# Pairing a minibinder with a strand of deoxyribose-phosphate aldolase

An exposed β-strand offers backbone hydrogen bonds to almost any partner, so a binder's side chains must supply the specificity. At this site on an amniote deoxyribose-phosphate aldolase, that meant accommodating two chemistries: hydrophobic residues along the strand and a neighbouring helix, and charged groups close by.

Target sequence: MGCIISIKQAAWLLKAVTFIDLTTLSGDDTFSNIQRLCYKAKYPIREDLLKALNMHDKGITTAAVCVYPARVCDAVKALKAAGCSIPVASVATGFPAGQTHLKTRLEEIRLAVEDGATEIDVVINRTLVLTGQWEGRTGKKGLPHLKISTPC

Starting binder sequence: QHDPDDPYLSLRITKHGDVIIIRVEPDDDDEDEELTPDDLEAVESFANHIRDVFGQPVFIEFVP

A model of the two together, with the target as the first chain:
Amino acid sequence: MGCIISIKQAAWLLKAVTFIDLTTLSGDDTFSNIQRLCYKAKYPIREDLLKALNMHDKGITTAAVCVYPARVCDAVKALKAAGCSIPVASVATGFPAGQTHLKTRLEEIRLAVEDGATEIDVVINRTLVLTGQWEGRTGKKGLPHLKISTPC
Amino acid sequence: QHDPDDPYLSLRITKHGDVIIIRVEPDDDDEDEELTPDDLEAVESFANHIRDVFGQPVFIEFVP
């Protein structure tokens, strides 16, 4: 007997699944890929394990699905068609490196949320504050966020 | 501005009905550094931009 997993260990691992954002960030994603991802998010755990834990009726899913912004609408449609309310997460332009203009990141966040994403992962550059890019924050003399996004 | 050692902060924006929460995510378990005053300023600046975009209350949640 190489491995023995107690019911408590299995329950702990099951709980860990509910914290996962099930993710595809592939340049060649299609609606079919997104639909498959969403189905897996709705049914992330084998039914025999759920029955062994007496959890098969609990509607256990992953915490979210995560897709590129262009696929958010597809994920929302697929989850709706599957009859579930699993959140859709996305990422902003330049994630994870943060090497894009602030204005572009803000617009992509706005569009992803408009398409139905409720979570967005983004990075910001600490150096923007340290190099004097604060001028767009003052609110004086019409220094809008546009000036911040242009230099960086 | 292309300093390869420049630090980045990872954020998660969550929209929960009428409210937006920005959570500062830990990047690395090996880095125990706390957020500096400049980091807090950067997050507050970003939060103000998010408030402008959505016209909704934005709260910043820090790692304990």
């Amino acid at each position: 007997m190489g491995c023995i997993i107690s019911i408590k260990q299995a329950a702990w691992l099951l709980k860990a699944v509910t914290f996962i954002d099930l993710t595809t960030l592939s340049g060649d994603d299609t609606f079919s890929n997104i639909q498959r991802l969403c189905y897996k998010a709705k049914y992330p755990i084998r039914e025999d394990l759920l029955k062994a834990l007496n959890m098969h009726d609990k509607g256990i899913t992953t915490a979210a699905v995560c897709v590129y912004p262009a696929r958010v609408c597809d994920a929302v449609k697929a989850l709706k068609a599957a009859g579930c309310s699993i959140p859709v997460a996305s990422v902003a332009t330049g994630f994870p490196a943060g090497q894009t203009h602030l204005k572009t990141r803000l617009e992509e966040i706005r569009l992803a949320v408009e398409d139905g994403a409720t979570e967005i992962d983004v990075v910001i550059n600490r150096t923007l504050v340290l190099t004097g890019q604060w001028e767009g924050r003052t609110g004086k003399k019409g220094l809008p966020h546009l000036k911040i996004s242009t230099p960086c | 501005q292309h300093d390869p050692d420049d630090p980045y902060l990872s954020l998660r924006i969550t929209k929960h009905g009428d409210v937006i929460i920005i959570r500062v995510e830990p990047d690395d378990d090996d880095e125990d550094e706390e957020l500096t005053p400049d980091d807090l300023e950067a997050v507050e600046s970003f939060a103000n931009h998010i408030r402008d975009v959505f016209g909704q209350p934005v709260f910043i949640e820090f790692v304990p």

The 64-residue minibinder laid its first strand along target residues Thr118 to Arg126 and rested its helix against the adjacent surface. All structures and mutation effects described here were computed, not measured. Every mutation was in the binder, and the starting design was the first running best.

## Mutant 1

Leucine 9 went to methionine, serine 10 to leucine and valine 43 to alanine. Leu9 had packed against target Ile124 and Arg126, while the other two only grazed the target strand.

Predicted binding was about the same, and the running best stayed. Met9 kept leucine's contacts, Leu10 made only glancing ones and Ala43 had no steady partner. Methionine seemed a reasonable hydrophobic substitute.

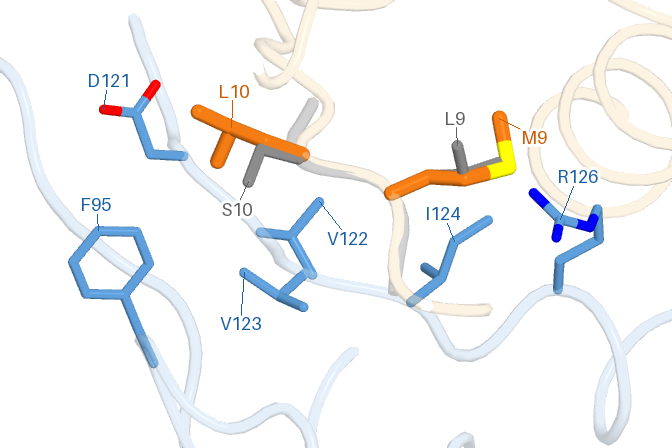
Leucine 9 to methionine and serine 10 to leucine near target Val122, Ile124 and Arg126, with old side chains gray, new ones orange and target residues blue. Only one of the repeated predictions is pictured each time, with dashes for its possible hydrogen bonds; the discussion ignores those that don't recur across predictions.

## Mutant 2

This mutant changed leucine 9 to phenylalanine, arginine 12 to leucine and phenylalanine 54 to glutamine. Besides Leu9's packing, these positions had supplied Arg12's salt bridges to target Asp21, Glu119 and Asp121, and Phe54's contacts with Ile109, Arg110 and Val113.

It was predicted to bind far worse, with no reliable placement on the target. Losing a positive charge and a hydrophobic anchor together was a plausible cause.

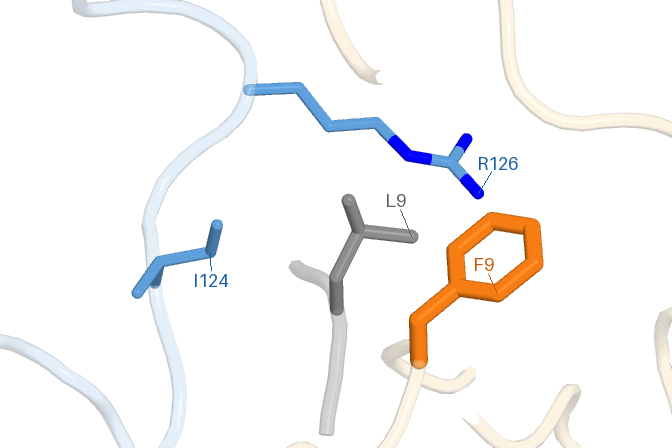
Leucine 9 to phenylalanine, overlaid on the earlier pose beside target Ile124 and Arg126.

## Mutant 3

Serine 10 became aspartate, valine 43 alanine and isoleucine 50 phenylalanine. Only Ile50 had made substantial contact, against target Ile109.

Binding was predicted to be far worse, and no convincing complex emerged. Ala43 had been tolerated before, which pointed to crowding by Phe50 or to the new charge near the target's acidic residues.

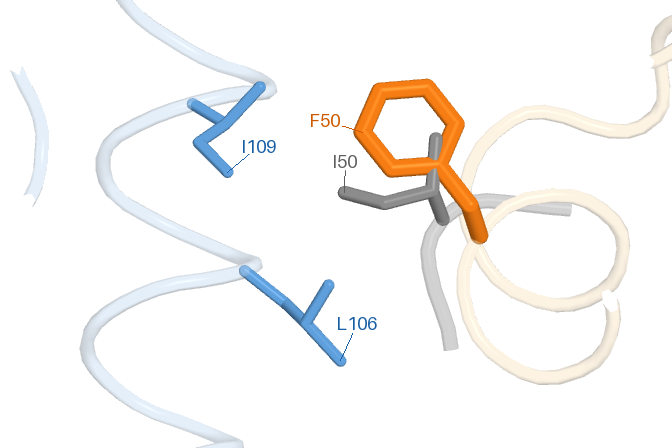
Isoleucine 50 to phenylalanine near target Leu106 and Ile109.

## Mutant 4

The mutations were aspartate 6 to serine, tyrosine 8 to glutamine and aspartate 38 to threonine. Tyr8 had touched target Ala97, Gly98, Ile124 and Asn125 and hydrogen-bonded to Gln99. The aspartates contributed little contact.

The prediction hardly moved, so none was kept. Gln8 hydrogen-bonded to the backbone of target Ala97, and Thr38 picked up Thr127. New polar contacts may have offset the lost ring.

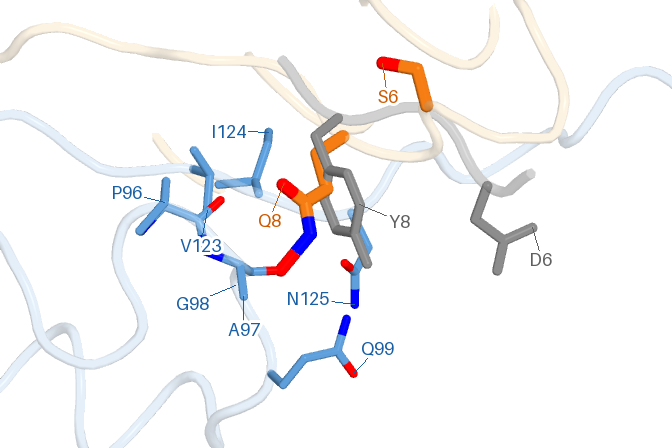
Tyrosine 8 to glutamine and aspartate 6 to serine near target Ala97, Gln99 and Asn125, with the old binder overlaid on the new pose.

## Mutant 5

Here leucine 11 changed to lysine, glutamate 41 to glutamine and phenylalanine 54 to tyrosine. Leu11 had lain against target Val122 and Ile124, Glu41 had paired with Arg137, and Phe54 had rested on the target helix.

The mutant was predicted to bind much worse and lacked a dependable pose. Lysine's charge probably suited the hydrophobic strand poorly, though the lost salt bridge or added hydroxyl could also have mattered.

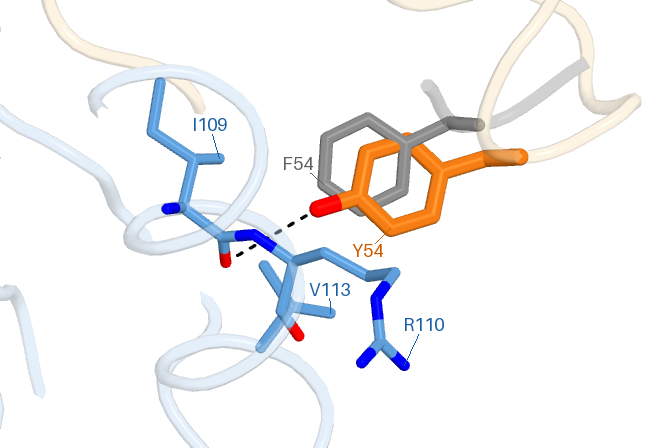
Phenylalanine 54 to tyrosine beside target Ile109, Arg110 and Val113.

## Mutant 6

Alanine 42 went to histidine, and phenylalanines 46 and 54 both to tryptophan. Ala42 had brushed target Ile124 and Val129. Phe46 had covered Leu102, Val122 and Ile124, and Phe54 the helix around Ile109.

Predicted binding fell sharply, leaving the pose uncertain. Three larger side chains may have overfilled the space between binder helix and target.

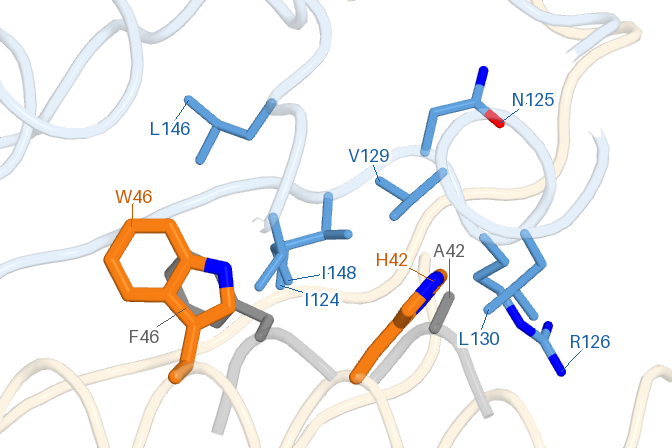
Phenylalanine 46 to tryptophan and alanine 42 to histidine near target Ile124, Val129 and Leu130.

## Mutant 7

Arginine 12 became tyrosine and phenylalanine 54 became serine. They had contacted the target's acidic cluster and its helix, respectively.

This pair was predicted to bind far worse, without a trustworthy pose. Tyrosine cannot form salt bridges and serine offers little hydrophobic surface, so either could have been responsible.

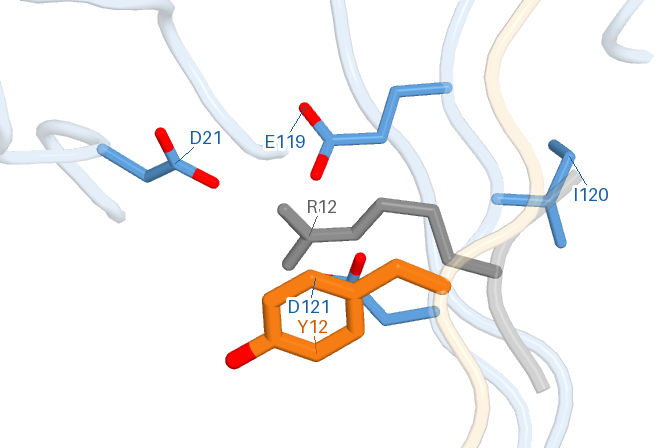
Arginine 12 to tyrosine beside target Asp21, Glu119 and Asp121.

## Mutant 8

Serine 10 changed to valine and aspartate 52 to threonine. Ser10 had skimmed target Val122 and Val123, and Asp52 had no lasting contact.

Predicted binding was essentially unchanged, and the running best stood. The replacements were just as loosely engaged, suggesting that these positions carried little of the interface.

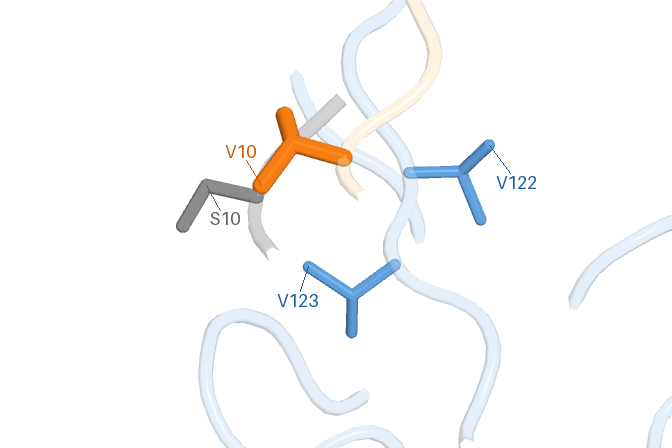
Serine 10 to valine near target Val122 and Val123.

## Mutant 9

Leucine 9 was changed to alanine and serine 45 to leucine. Leu9 had packed on target Ile124 and Arg126, whereas Ser45 had no steady partner.

The result was predicted to bind far worse. Ala9 kept the backbone hydrogen bond to Ile124 but lost the packing, and Leu45 only grazed target Trp134. Binder Pro7 also lost its hydrogen bond to Arg126, which Pro4 now contacted. A larger side chain at 9 may have helped seat this end of the strand.

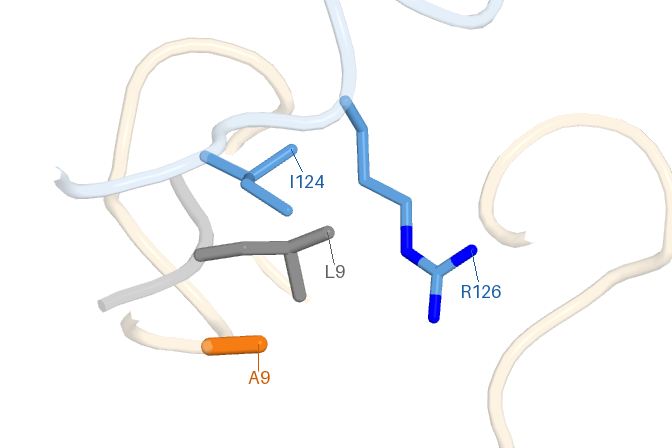
Leucine 9 to alanine beside target Ile124 and Arg126.

## Mutant 10

This mutant took leucine 11 to glutamate, histidine 49 to serine and isoleucine 50 to valine. Leu11 had touched target Val122 and Ile124, His49 Leu102 and Leu106, and Ile50 Ile109.

Much worse binding was predicted, with no clear pose. A carboxylate facing hydrophobic residues and two shortened helix contacts were all plausible liabilities.

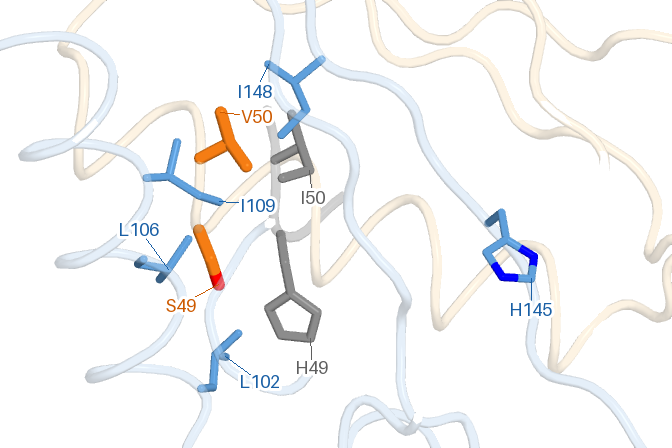
Histidine 49 to serine and isoleucine 50 to valine near target Leu102, Leu106 and Ile109.

## Mutant 11

Leucine 11 went to histidine and phenylalanine 54 to isoleucine. Leu11 had both packed against the target strand and hydrogen-bonded to Val122's backbone, while Phe54 had spanned Ile109, Arg110 and Val113.

The mutant was predicted to bind far worse and adopted a different pose. His11 had no steady contact, and Ile54 no longer reached Ile109. A polar ring may have disrupted the strand pairing.

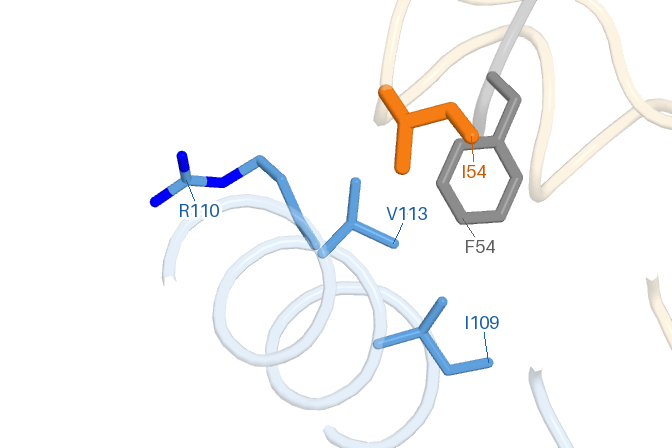
Phenylalanine 54 to isoleucine beside target Ile109, Arg110 and Val113.

## Mutant 12

Leucine 11 became tryptophan, glutamate 41 glutamine and phenylalanine 46 leucine. Leu11 and Phe46 had shared target Val122 and Ile124, and Glu41 had bridged to Arg137.

Predicted binding dropped steeply, and no reliable complex formed. Tryptophan may have been too bulky between the chains, although its effect could not be separated from the others.

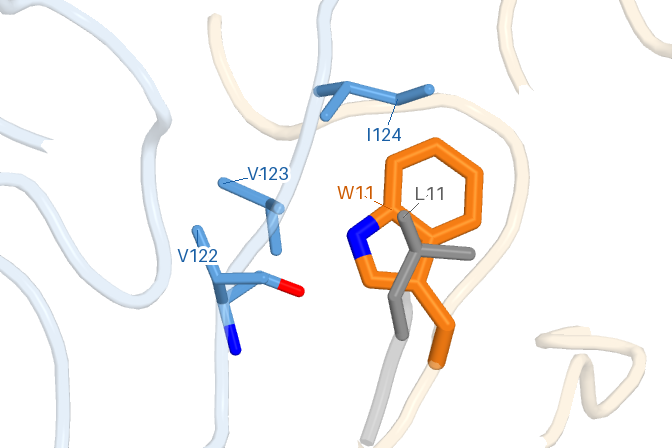
Leucine 11 to tryptophan, overlaid on the earlier pose beside target Val122, Val123 and Ile124.

## Mutant 13

The mutations were aspartate 5 to histidine, proline 7 to aspartate and leucine 11 to alanine. Asp5 had no steady contact, Pro7's backbone had bonded to target Arg126, and Leu11 had packed on Val122 and Ile124.

This mutant was predicted to bind better and became the running best, carrying all three forward. Asp7 and Ala11 kept their backbone hydrogen bonds, and His5 stayed unengaged. Binder Tyr8 gained target Val123, but some packing was lost at 9, 11 and 13, so the contacts did not explain the gain. Alanine may have eased the fit, or aspartate may have complemented Arg126.

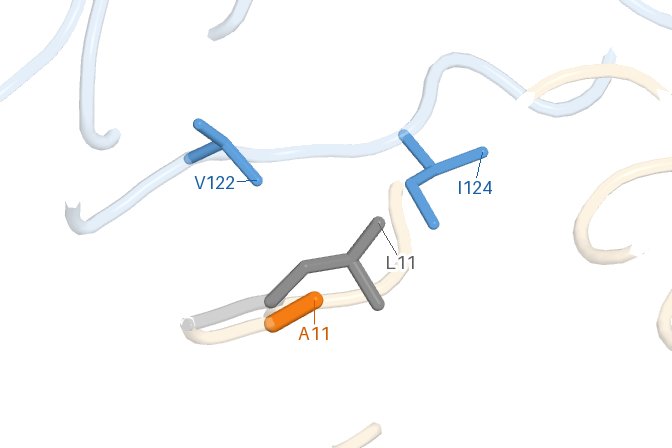
Leucine 11 to alanine beside target Val122 and Ile124.

## Mutant 14

Aspartate 7 changed to asparagine, phenylalanine 46 to leucine and phenylalanine 54 to glycine. Asp7 had bonded to target Arg126 through its backbone, and the rings had covered the target's hydrophobic strand and helix.

Against the new running best, it was predicted to bind far worse, with an unresolved pose. Removing both rings probably cost too much packing, and glycine also tends to destabilize helices.

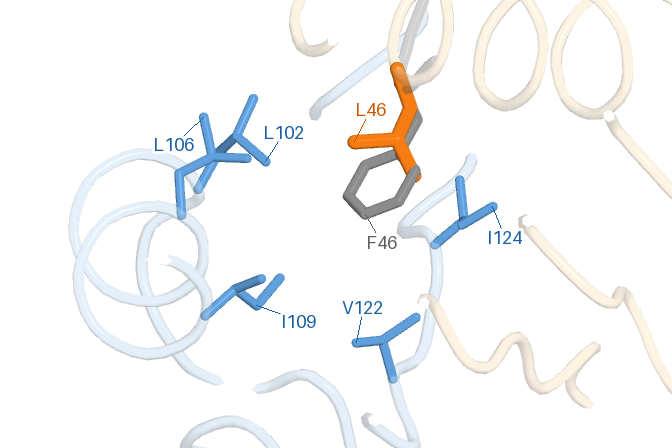
Phenylalanine 46 to leucine, overlaid on the earlier pose near target Leu102, Val122 and Ile124.

## Mutant 15

Leucine 9 went to phenylalanine and threonine 14 to asparagine. Leu9 had packed on target Arg126, while Thr14 lightly touched Thr118 and Glu119.

The pair was predicted to bind worse, even though Phe9 added packing on Ile124 and Asn14 kept the same light contacts. The contacts left this unexplained, but asparagine's weaker preference for strands may have contributed.

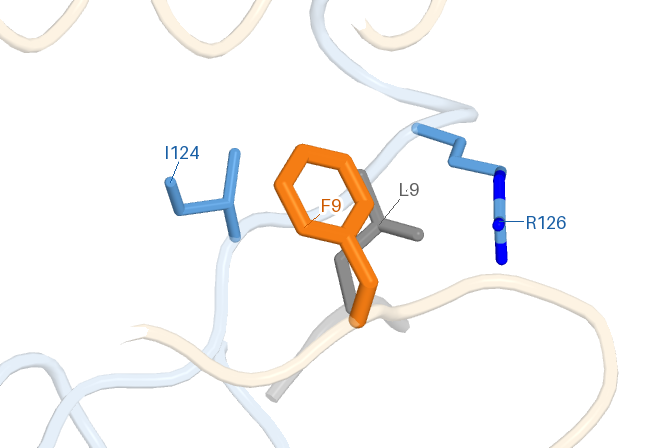
Leucine 9 to phenylalanine beside target Ile124 and Arg126.

## Mutant 16

Arginine 12 became lysine and lysine 15 became phenylalanine. Arg12 had bridged to target Asp21, Glu119 and Asp121. Lys15 had packed on Val113 and bonded to Thr118's backbone.

Better binding was predicted, and both mutations joined the running best. Lys12 preserved all three salt bridges, while Phe15 kept the old contacts and added packing on Thr118. A ring plausibly suited this patch better than a charged chain, though neither mutation was tested alone.

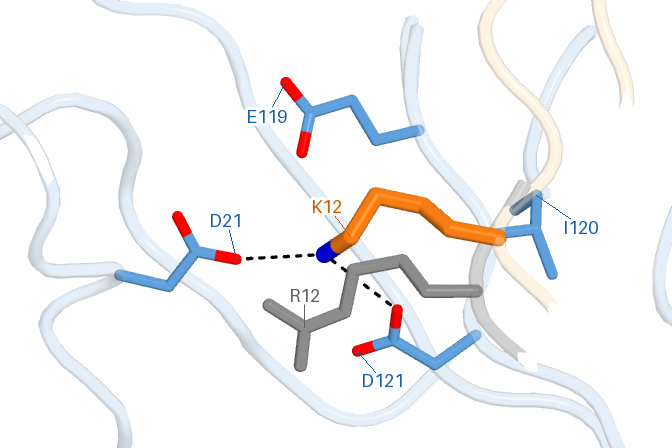
Arginine 12 to lysine beside target Asp21, Glu119 and Asp121.

## Mutant 17

This mutant changed aspartate 7 to glutamate, lysine 12 back to arginine and isoleucine 13 to phenylalanine. Asp7 had bonded to target Arg126, Lys12 had met the acidic cluster, and Ile13 had packed on Ile109 and Val122.

It was predicted to bind far worse. All three kept their contacts and Phe13 added Ile120, but the pose shifted and binder Glu33 lost its salt bridge to Arg126. Since arginine had served earlier, the bulk of Phe13 was a likelier, though unproven, cause.

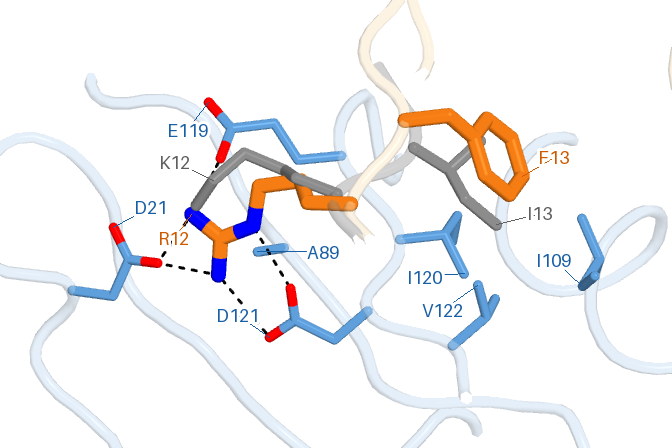
Isoleucine 13 to phenylalanine and lysine 12 to arginine near target Ile109, Glu119, Asp121 and Val122.

## Mutant 18

Aspartate 7 and phenylalanine 15 each went to tryptophan, and phenylalanine 54 to valine. Asp7 had bonded to target Arg126, Phe15 had covered Val113 and Thr118, and Phe54 had spanned Ile109, Arg110 and Val113.

Predicted binding was much worse. Trp7 gained target Leu130 and Trp15 traded packing on Thr118 for Ile120, but Val54 had no steady contact. The new packing apparently could not replace that anchor.

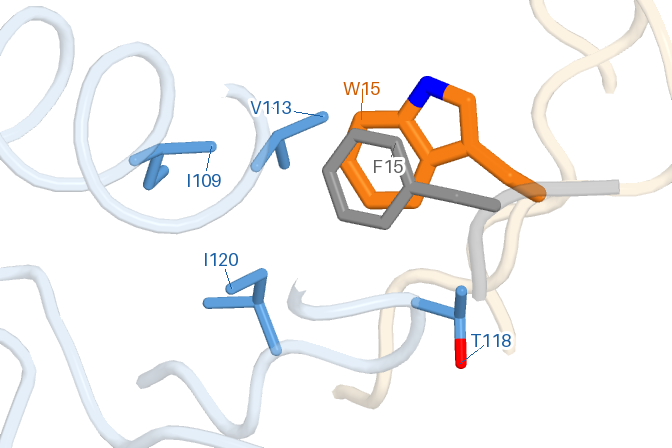
Phenylalanine 15 to tryptophan near target Val113, Thr118 and Ile120.

## What this target wants

Mutant 16 was the best design overall and was predicted to bind better than the start, with a confidently modelled interface. It carried His5, Asp7, Ala11, Lys12 and Phe15.

Final binder sequence: QHDPHDDYLSAKITFHGDVIIIRVEPDDDDEDEELTPDDLEAVESFANHIRDVFGQPVFIEFVP

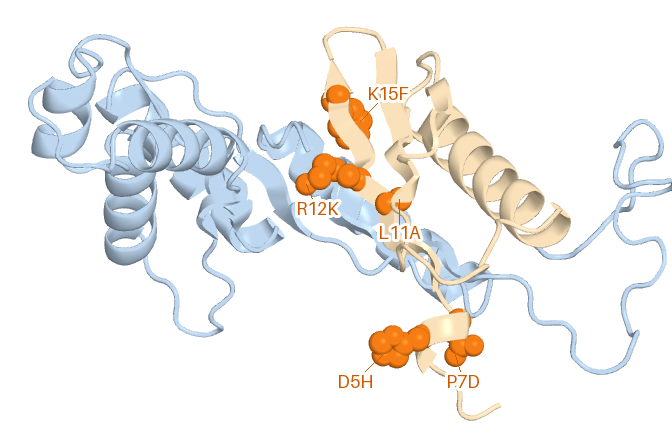
The final complex, with the target pale blue, the binder pale orange and side chains that differ from the start as orange spheres.

The predictions favored a binder strand whose positions 7, 9, 11, 13 and 15 hydrogen-bonded to the target backbone. Along it, they favored leucine or methionine at 9, alanine or leucine at 11, isoleucine at 13 and phenylalanine at 15. Lysine or arginine at 12 met the target's three acidic residues, while binder Glu33, Asp38 and Asp39 paired with target Arg126 and Arg137.

On the binder helix, Phe46, His49, Val53 and Phe54 covered the target's largely hydrophobic surface. Every mutant that replaced Phe54 was predicted to bind far worse, though each also carried other mutations. With the same caveat, the predictions argued against charged or large aromatic residues at 11, an uncharged residue at 12, added bulk at 13, and resizing the side chains at 46 and 50.